A lone tryptophan sits in a helix near the end of the target, a RuvB C-terminal winged helix domain-containing protein, with a tyrosine and a leucine close behind it.

The target sequence was: MDRHGFDSLDRRLLATLVENFAGGPVGLDSLATAIGEERDTIEDVIEPYLIQQGYLMRTPRGRTATPKTWDYLGLRAPADRTQRGIFESE

The binder, a nanobody, began as: EVQLVESGGGLVQPGGSLRLSCAASGFTLSSYAMSWVRQAPGKGLEWIGRILAVGFAFYNPSLQSLVTISRDNSKNTLYLQMNSLRAEDTATYYCARDVSGGGDFDYWGQGTTVTVSS

In silico complex, binder last:
């Protein structure tokens, strides 16, 4: 458990959501595959606490990180999920 | 005042290894995501990877097998370990404080130069 009560799986889910999916929205199947966990484990074990604490939202388009998640990871949430940096190539 | 100061660059032979350091002052390193970025002579910037505040690191897929990012929070210092260096790894290496995951950085170091040559 870290100082927020998050275990290693909680942190991995949040980090993966932000790094691999730009903070979402992302479907449960894609998220499960990326972190190497079963759908039911994510949906029934990991997500409920993160949703309760305000780090994750389930939306009709999938799972989305809240600004609290970005702050927790040491980043600022982008204004647009299609944000392009100086390293973007075609 | 936020400052980032890279060190550890120099001349290294092909196949060699090198560890770069980035000393941070004016902020707590472990509260921010931090990136390493490089620029080869005459080329654009290339993102190497980042370490998140929680300690997980993510890398440019083309460099992932060659580099490792770490930090020592007690020294407020970020590191880049590079292995199996080749001539194309010759570049100026910068550490930068991430603002977002899209290559937006608010503070940069001055850079340290690595030359890979026989």
């Amino acid at each position: 458990m870290d100082r927020h009560g998050f275990d290693s799986l909680d942190r991995r889910l949040l980090a993966t959501l932000v790094e691999n999916f730009a903070g979402g929205p992302v479907g449960l199947d894609s998220l499960a595959t990326a972190i190497g966990e079963e759908r039911d484990t994510i949906e029934d074990v990991i997500e409920p606490y993160l949703i309760q604490q305000g780090y994750l939202m389930r939306t009709p388009r999938g799972r989305t990180a809240t600004p609290k998640t970005w702050d927790y990871l040491g980043l600022r949430a982008p204004a647009d999920r299609t944000q392009r940096g100086i390293f973007e190539s075609e | 005042e936020v400052q980032l100061v890279e060190s550890g660059g120099g001349l290294v032979q092909p196949g060699g290894s090198l560890r770069l350091s980035c000393a941070a002052s004016g902020f707590t390193l472990s509260s921010y995501a931090m990136s390493w970025v490089r620029q080869a002579p005459g080329k654009g910037l290339e993102w190497i990877g980042r370490i998140l505040a929680v300690g997980f690191a993510f890398y440019n897929p083309s460099l992932q097998s060659l580099v490792t990012i770490s930090r020592d929070n007690s020294k407020n210092t970020l590191y880049l370990q590079m292995n199996s260096l080749r001539a194309e790894d010759t570049a100026t290496y910068y550490c930068a404080r991430d603002v977002s995951g899209g290559g937006d950085f608010d503070y940069w170091g001055q850079g340290t130069t690595v030359t890979v040559s026989s």

Every effect described here comes from computed structures and a computed assessment of their interfaces, and none was confirmed by experiment. In each round, replacements were made in the best design so far, the incumbent, and the variant was compared with it. Residues are numbered sequentially along each chain, not by an antibody scheme.

Round 1 made the replacement D98A in the binder's CDR3, and predicted binding was weaker. Alanine removed a negative charge and shortened the side chain. Neither this variant nor the starting design could be placed reliably on the target, so no contact explained the loss. The starting design remained the incumbent.

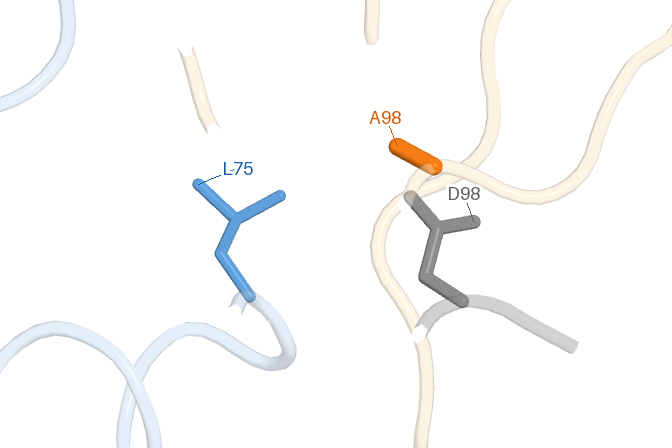
D98A near target L75, with the old side chain in gray, the new one in orange and the target in blue. Dashes in these pictures mark polar contacts in a single prediction; some don't hold up in repeat predictions, and the text doesn't count them.

Round 2 tried V54M in CDR2, and the modelled interface improved greatly. The nanobody now took up a definite position, with M54 resting against target R11, Y72 and L73. Methionine is longer and more flexible than valine, and it plausibly filled more of the space between the tyrosine ring, the leucine and the hydrocarbon stem of the arginine. This variant became the incumbent.

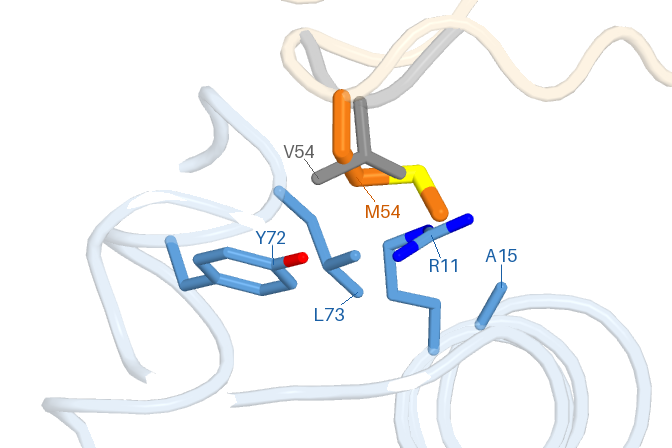
V54M among target R11, A15, Y72 and L73.

In round 3, V99L in CDR3 was predicted to be harmful. The backbone of V99 had formed a hydrogen bond with the backbone of target R76, whereas the leucine variant had no dependable placement. Valine branches at its beta carbon and favors an extended backbone, so it may have held the loop in a better shape for that bond. V99 stayed.

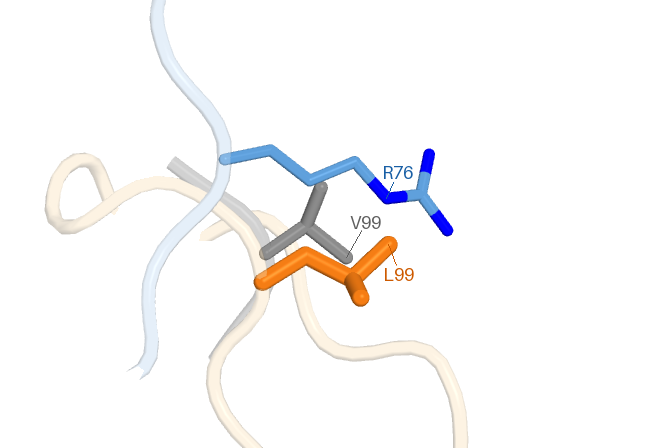
V99L beside target R76.

Round 4 combined L52Y in CDR2 with G101A in CDR3, and predicted binding was much weaker. In the incumbent, L52 lay against target A15 and G101 only grazed target L75; the variant's position was uncertain. A tyrosine may have been too bulky against the helix carrying A15, but the effects of the two replacements could not be separated. Both were dropped.

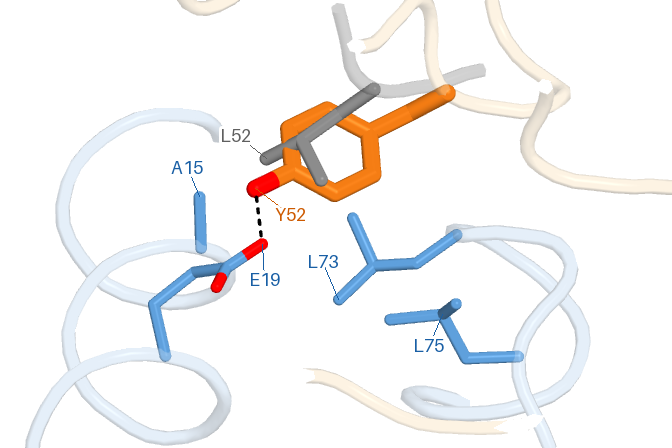
L52Y with target A15, E19, L73 and L75.

Round 5 paired L52I with M54T, both in CDR2, and the modelled interface deteriorated sharply. L52 had met target A15, and M54 had met target R11, Y72 and L73, but no convincing complex remained. Threonine is shorter and more polar than methionine, while isoleucine moves the branch of leucine closer to the backbone. Either change could have spoiled the fit, and neither was kept.

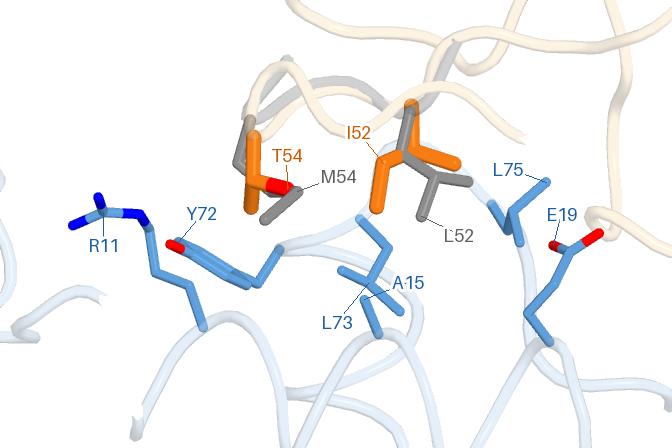
M54T and L52I, laid onto the earlier design's pose, with target R11, A15, E19, Y72, L73 and L75.

F56P, in CDR2, came in round 6 and was predicted to be very harmful. The phenylalanine had leaned on target R11 and R12, and the proline variant found no settled position. Proline removes the broad ring and also restricts the backbone, so lost packing, a distorted loop or both could have been responsible. The incumbent stood.

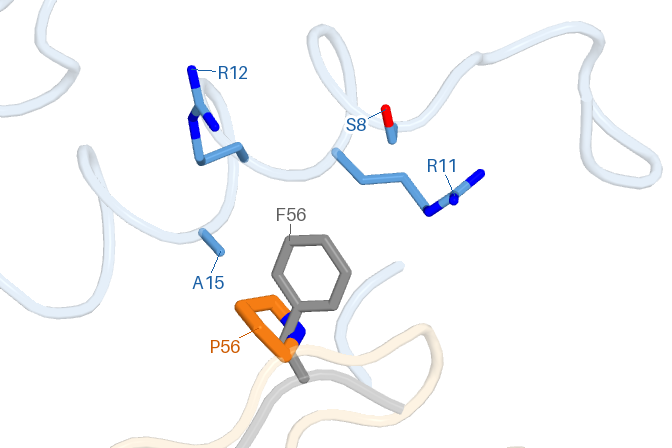
F56P near target S8, R11, R12 and A15.

Round 7 introduced A53I in CDR2, which made predicted binding far weaker. A53 had nestled against target L73, and their backbones had shared a hydrogen bond. With isoleucine, the complex was no longer well defined. A bond between main chains requires a close approach, which probably left little room for a larger side chain. Alanine was retained.

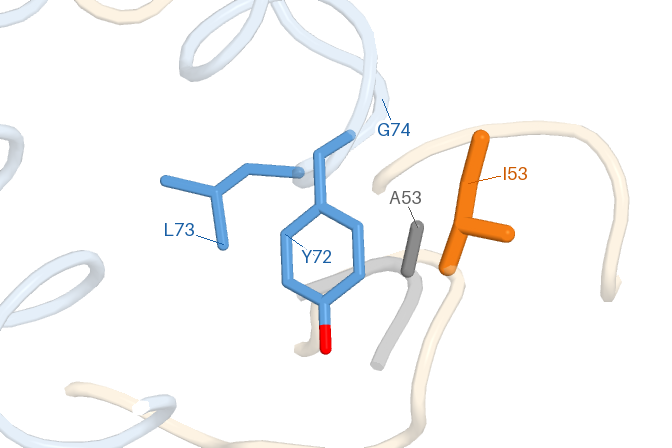
A53I beside target Y72, L73 and G74.

With F105H in CDR3, in round 8, the modelled interface deteriorated. Neither side chain touched the target consistently, and binder D98 even gained packing against target L75, so the contacts did not explain the result. The phenylalanine may have supported the base of CDR3 in a way that the more polar histidine could not. It stayed in place.

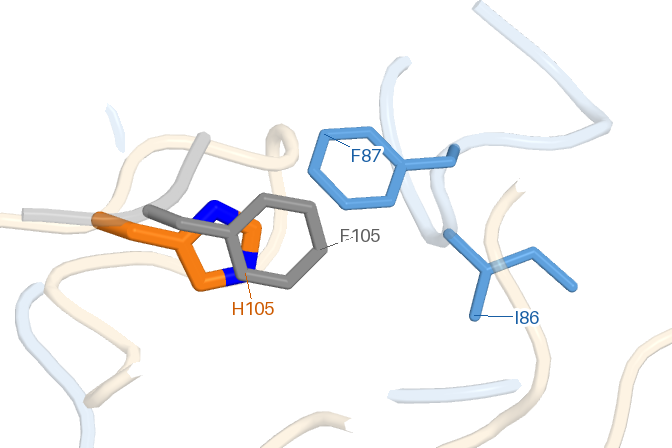
F105H with target I86 and F87.

Round 9 tested M54W in CDR2, and predicted binding became much weaker. Methionine had fitted against target R11, Y72 and L73, but the tryptophan variant could not be positioned with any certainty. Hydrophobic character alone was apparently insufficient here, and a rigid double ring may have exceeded the available space. The incumbent kept M54.

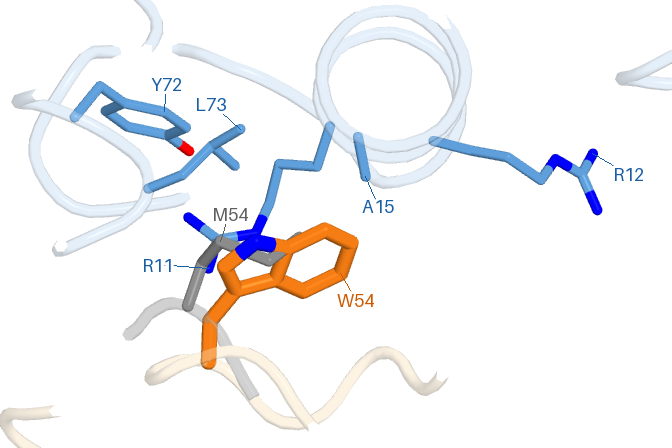
M54W among target R11, R12, A15, Y72 and L73.

In round 10, the CDR3 replacement D98T was predicted to be strongly harmful. D98 had only brushed target G74 and L75, yet the variant lacked a reliable binding geometry. Such light contact hardly accounted for so large a loss. One possibility is that the aspartate helped to organize CDR3 itself, as its carboxylate often does in loops. The replacement was discarded.

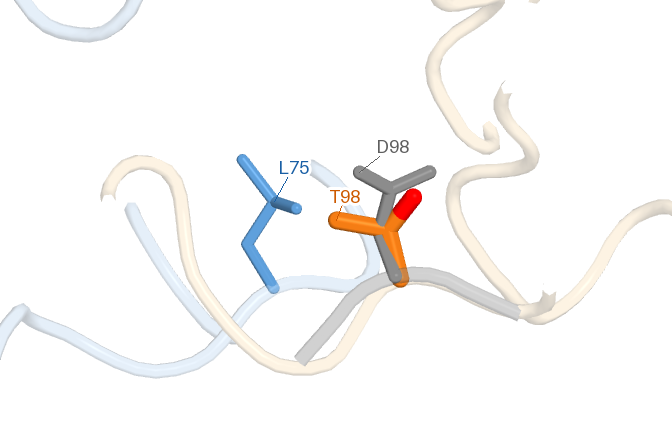
D98T near target L75.

Round 11 brought together A33M in CDR1 and M54D in CDR2, and the modelled interface deteriorated severely. A33 had made a backbone hydrogen bond with target G74 and rested on target L75, while M54 had covered target R11, Y72 and L73. The variant had no clear placement. Methionine may have crowded the backbone pairing, or aspartate may have been too polar for the patch despite the nearby arginine. Neither could be blamed alone, and both were rejected.

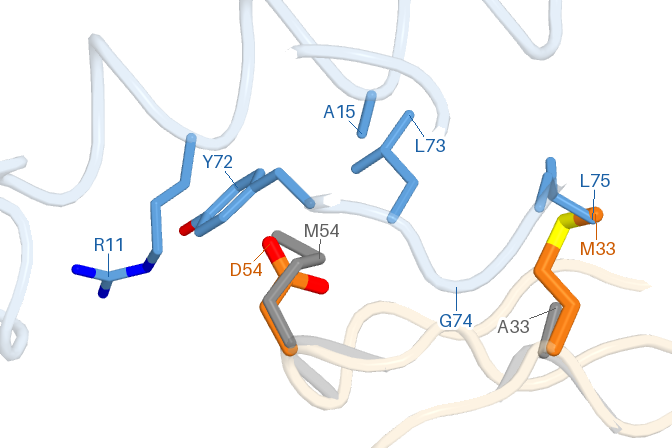
M54D and A33M, laid onto the earlier design's pose, with target R11, A15, Y72, L73, G74 and L75.

Round 12 made A53H in CDR2, and predicted binding was far weaker. The packing and backbone hydrogen bond between A53 and target L73 gave way to an ill-defined complex. Histidine and isoleucine differ in shape and polarity, but both are much larger than alanine, so size was the simplest explanation for their shared outcome. A53 remained.

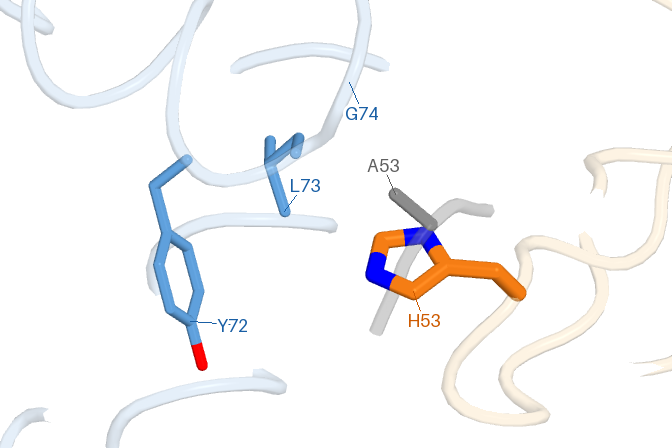
A53H beside target Y72, L73 and G74.

Round 13 tested M54I in CDR2, and predicted binding was stronger. Isoleucine met the same target residues as methionine, R11, Y72 and L73, and binder D98 gained packing against target L75. With one more carbon than valine and less flexibility than methionine, isoleucine may have offered enough reach in a firmer shape, without the bulk of tryptophan. The I54 variant became the incumbent.

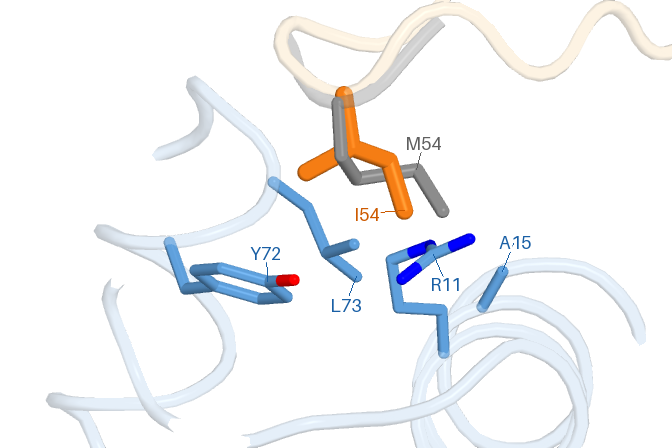
M54I among target R11, A15, Y72 and L73.

In round 14, G102R in CDR3 was predicted to be harmless, with no clear benefit. Glycine had skimmed Q83, R84 and G85 in the target's tail. Arginine formed a backbone hydrogen bond with target G85, and it both lay against target E88 and made a salt bridge with it. Meanwhile, binder L52 lost its packing with target E19, as did binder D98 with target L75. The gains and losses may have cancelled, and the incumbent was unchanged.

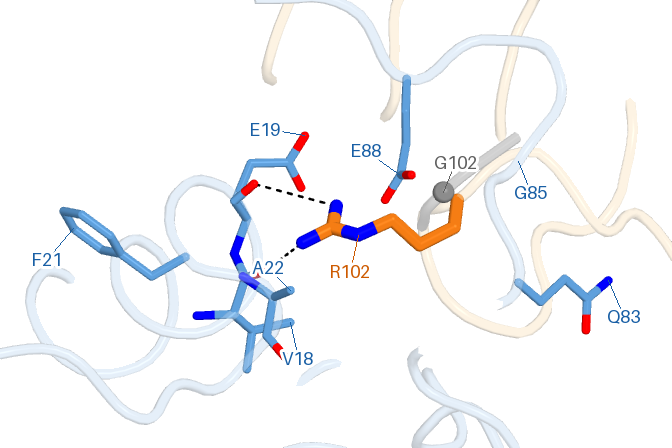
G102R with target V18, E19, F21, A22, Q83, G85 and E88.

Round 15 combined F56I in CDR2 with G101V in CDR3, and the modelled interface improved. F56 had by then been touching target R11, R12 and A15; isoleucine kept R11 and A15. G101 had made only glancing contact with target L75 and Q83, whereas valine settled against the target's tryptophan, W70. The binder's framework residues V37, L45 and W47 lost their contact with target F87. A compact hydrophobic group on the tryptophan ring was a plausible source of the gain, but neither replacement was tested alone. Both passed into the new incumbent.

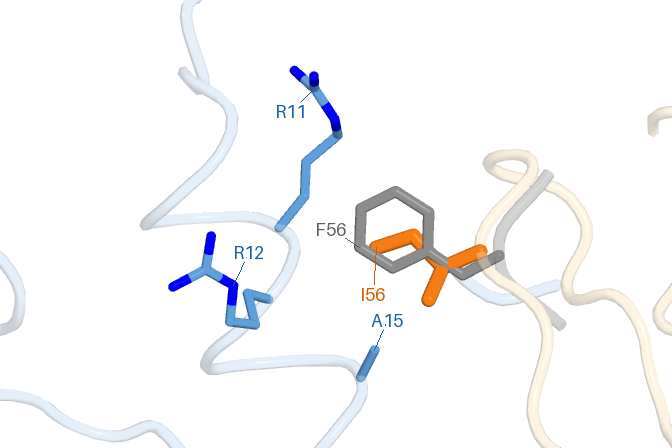
F56I near target R11, R12 and A15.

Round 16 applied D98A to the CDR3 of this incumbent, and it was predicted to be harmful. Alanine brushed target G74 and L75 just as aspartate had, and binder L52 gained packing against target E19, so the contacts offered no clear cause. Together with the earlier alanine and threonine variants, the result suggested a role for the aspartate in loop shape or charge balance. D98 was kept.

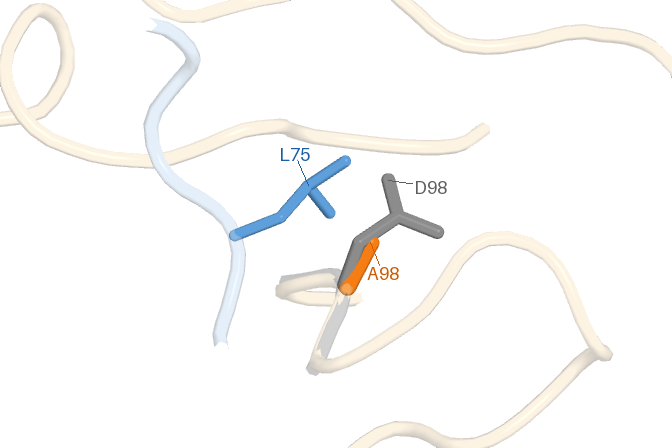
D98A near target L75.

Round 17 tried V101Y in CDR3, and predicted binding was much weaker. Tyrosine preserved the contact with target W70, and it also reached target E19, packing against it and hydrogen bonding to its backbone. Binder L52 gained contact with E19 too, but binder V99 lost its packing against target R76. The large ring may have shifted CDR3 away from a better arrangement, at a cost the added contacts did not repay. Valine stayed.

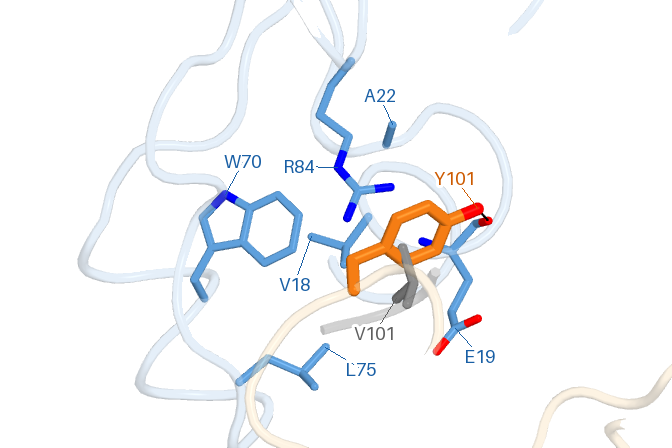
V101Y with target V18, E19, A22, W70, L75 and R84.

In round 18, G102R was made again in CDR3, and the modelled interface was essentially unchanged. This time neither glycine nor arginine held a lasting contact with the target. The earlier salt bridge to target E88 did not recur, which suggested that the tail was an unreliable partner. The incumbent kept its glycine.

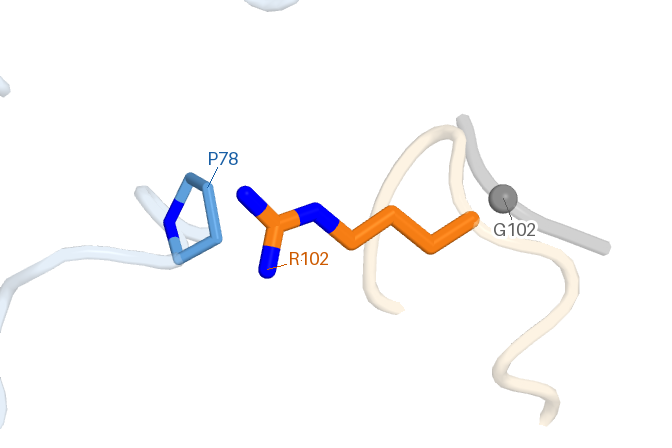
G102R with target P78.

The best design overall was the one from round 15, which differed from the start by V54I, F56I and G101V. Its predicted binding was far stronger than that of the starting design, although confidence in its modelled interface was only moderate.

Its sequence was: EVQLVESGGGLVQPGGSLRLSCAASGFTLSSYAMSWVRQAPGKGLEWIGRILAIGIAFYNPSLQSLVTISRDNSKNTLYLQMNSLRAEDTATYYCARDVSVGGDFDYWGQGTTVTVSS

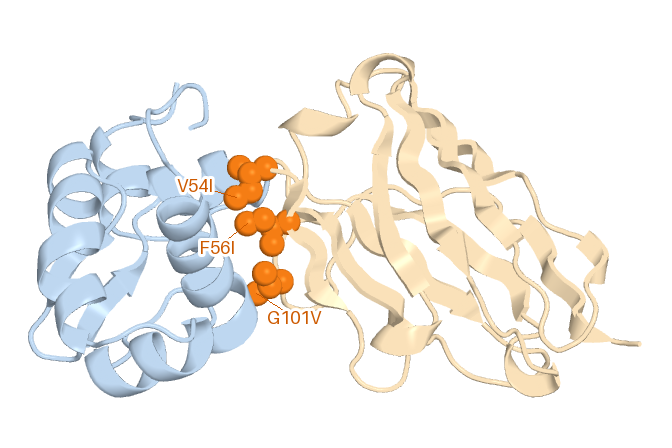
The whole final complex, with the target in pale blue, the binder in pale orange and the side chains changed by V54I, F56I and G101V as orange spheres.

Against this target, the predictions favored a binder that paired its backbone with the stretch from L73 to R76. Binder A53 bonded to target L73, binder A33 to target G74, and binder V99 to target R76. Alanine was preferred to larger residues at binder position 53, and valine to leucine at 99. Alanine probably suited position 33 as well, though it was only replaced as part of a pair.

Around those bonds, the predictions favored aliphatic side chains of moderate size. The clearest case was isoleucine at binder position 54, against target R11, Y72 and L73, with methionine next best. Binder L52 lay on target A15 and L73, binder I56 on target R11 and A15, and binder V101 on target W70, with the benefit of I56 and V101 shown only jointly. Binder R50 formed a salt bridge with target E19, and binder F58 covered target A15 and E19, but neither was varied.

The predictions also favored keeping binder D98 and F105, despite their scant contact with the target. They argued against large rings at binder positions 53, 54 and 101, against proline at 56 and, on the weaker evidence of paired replacements, against short polar residues at 54. Reaching for the target's tail with an arginine brought no predicted gain, and a close fit at the main site appeared to matter more than added contacts.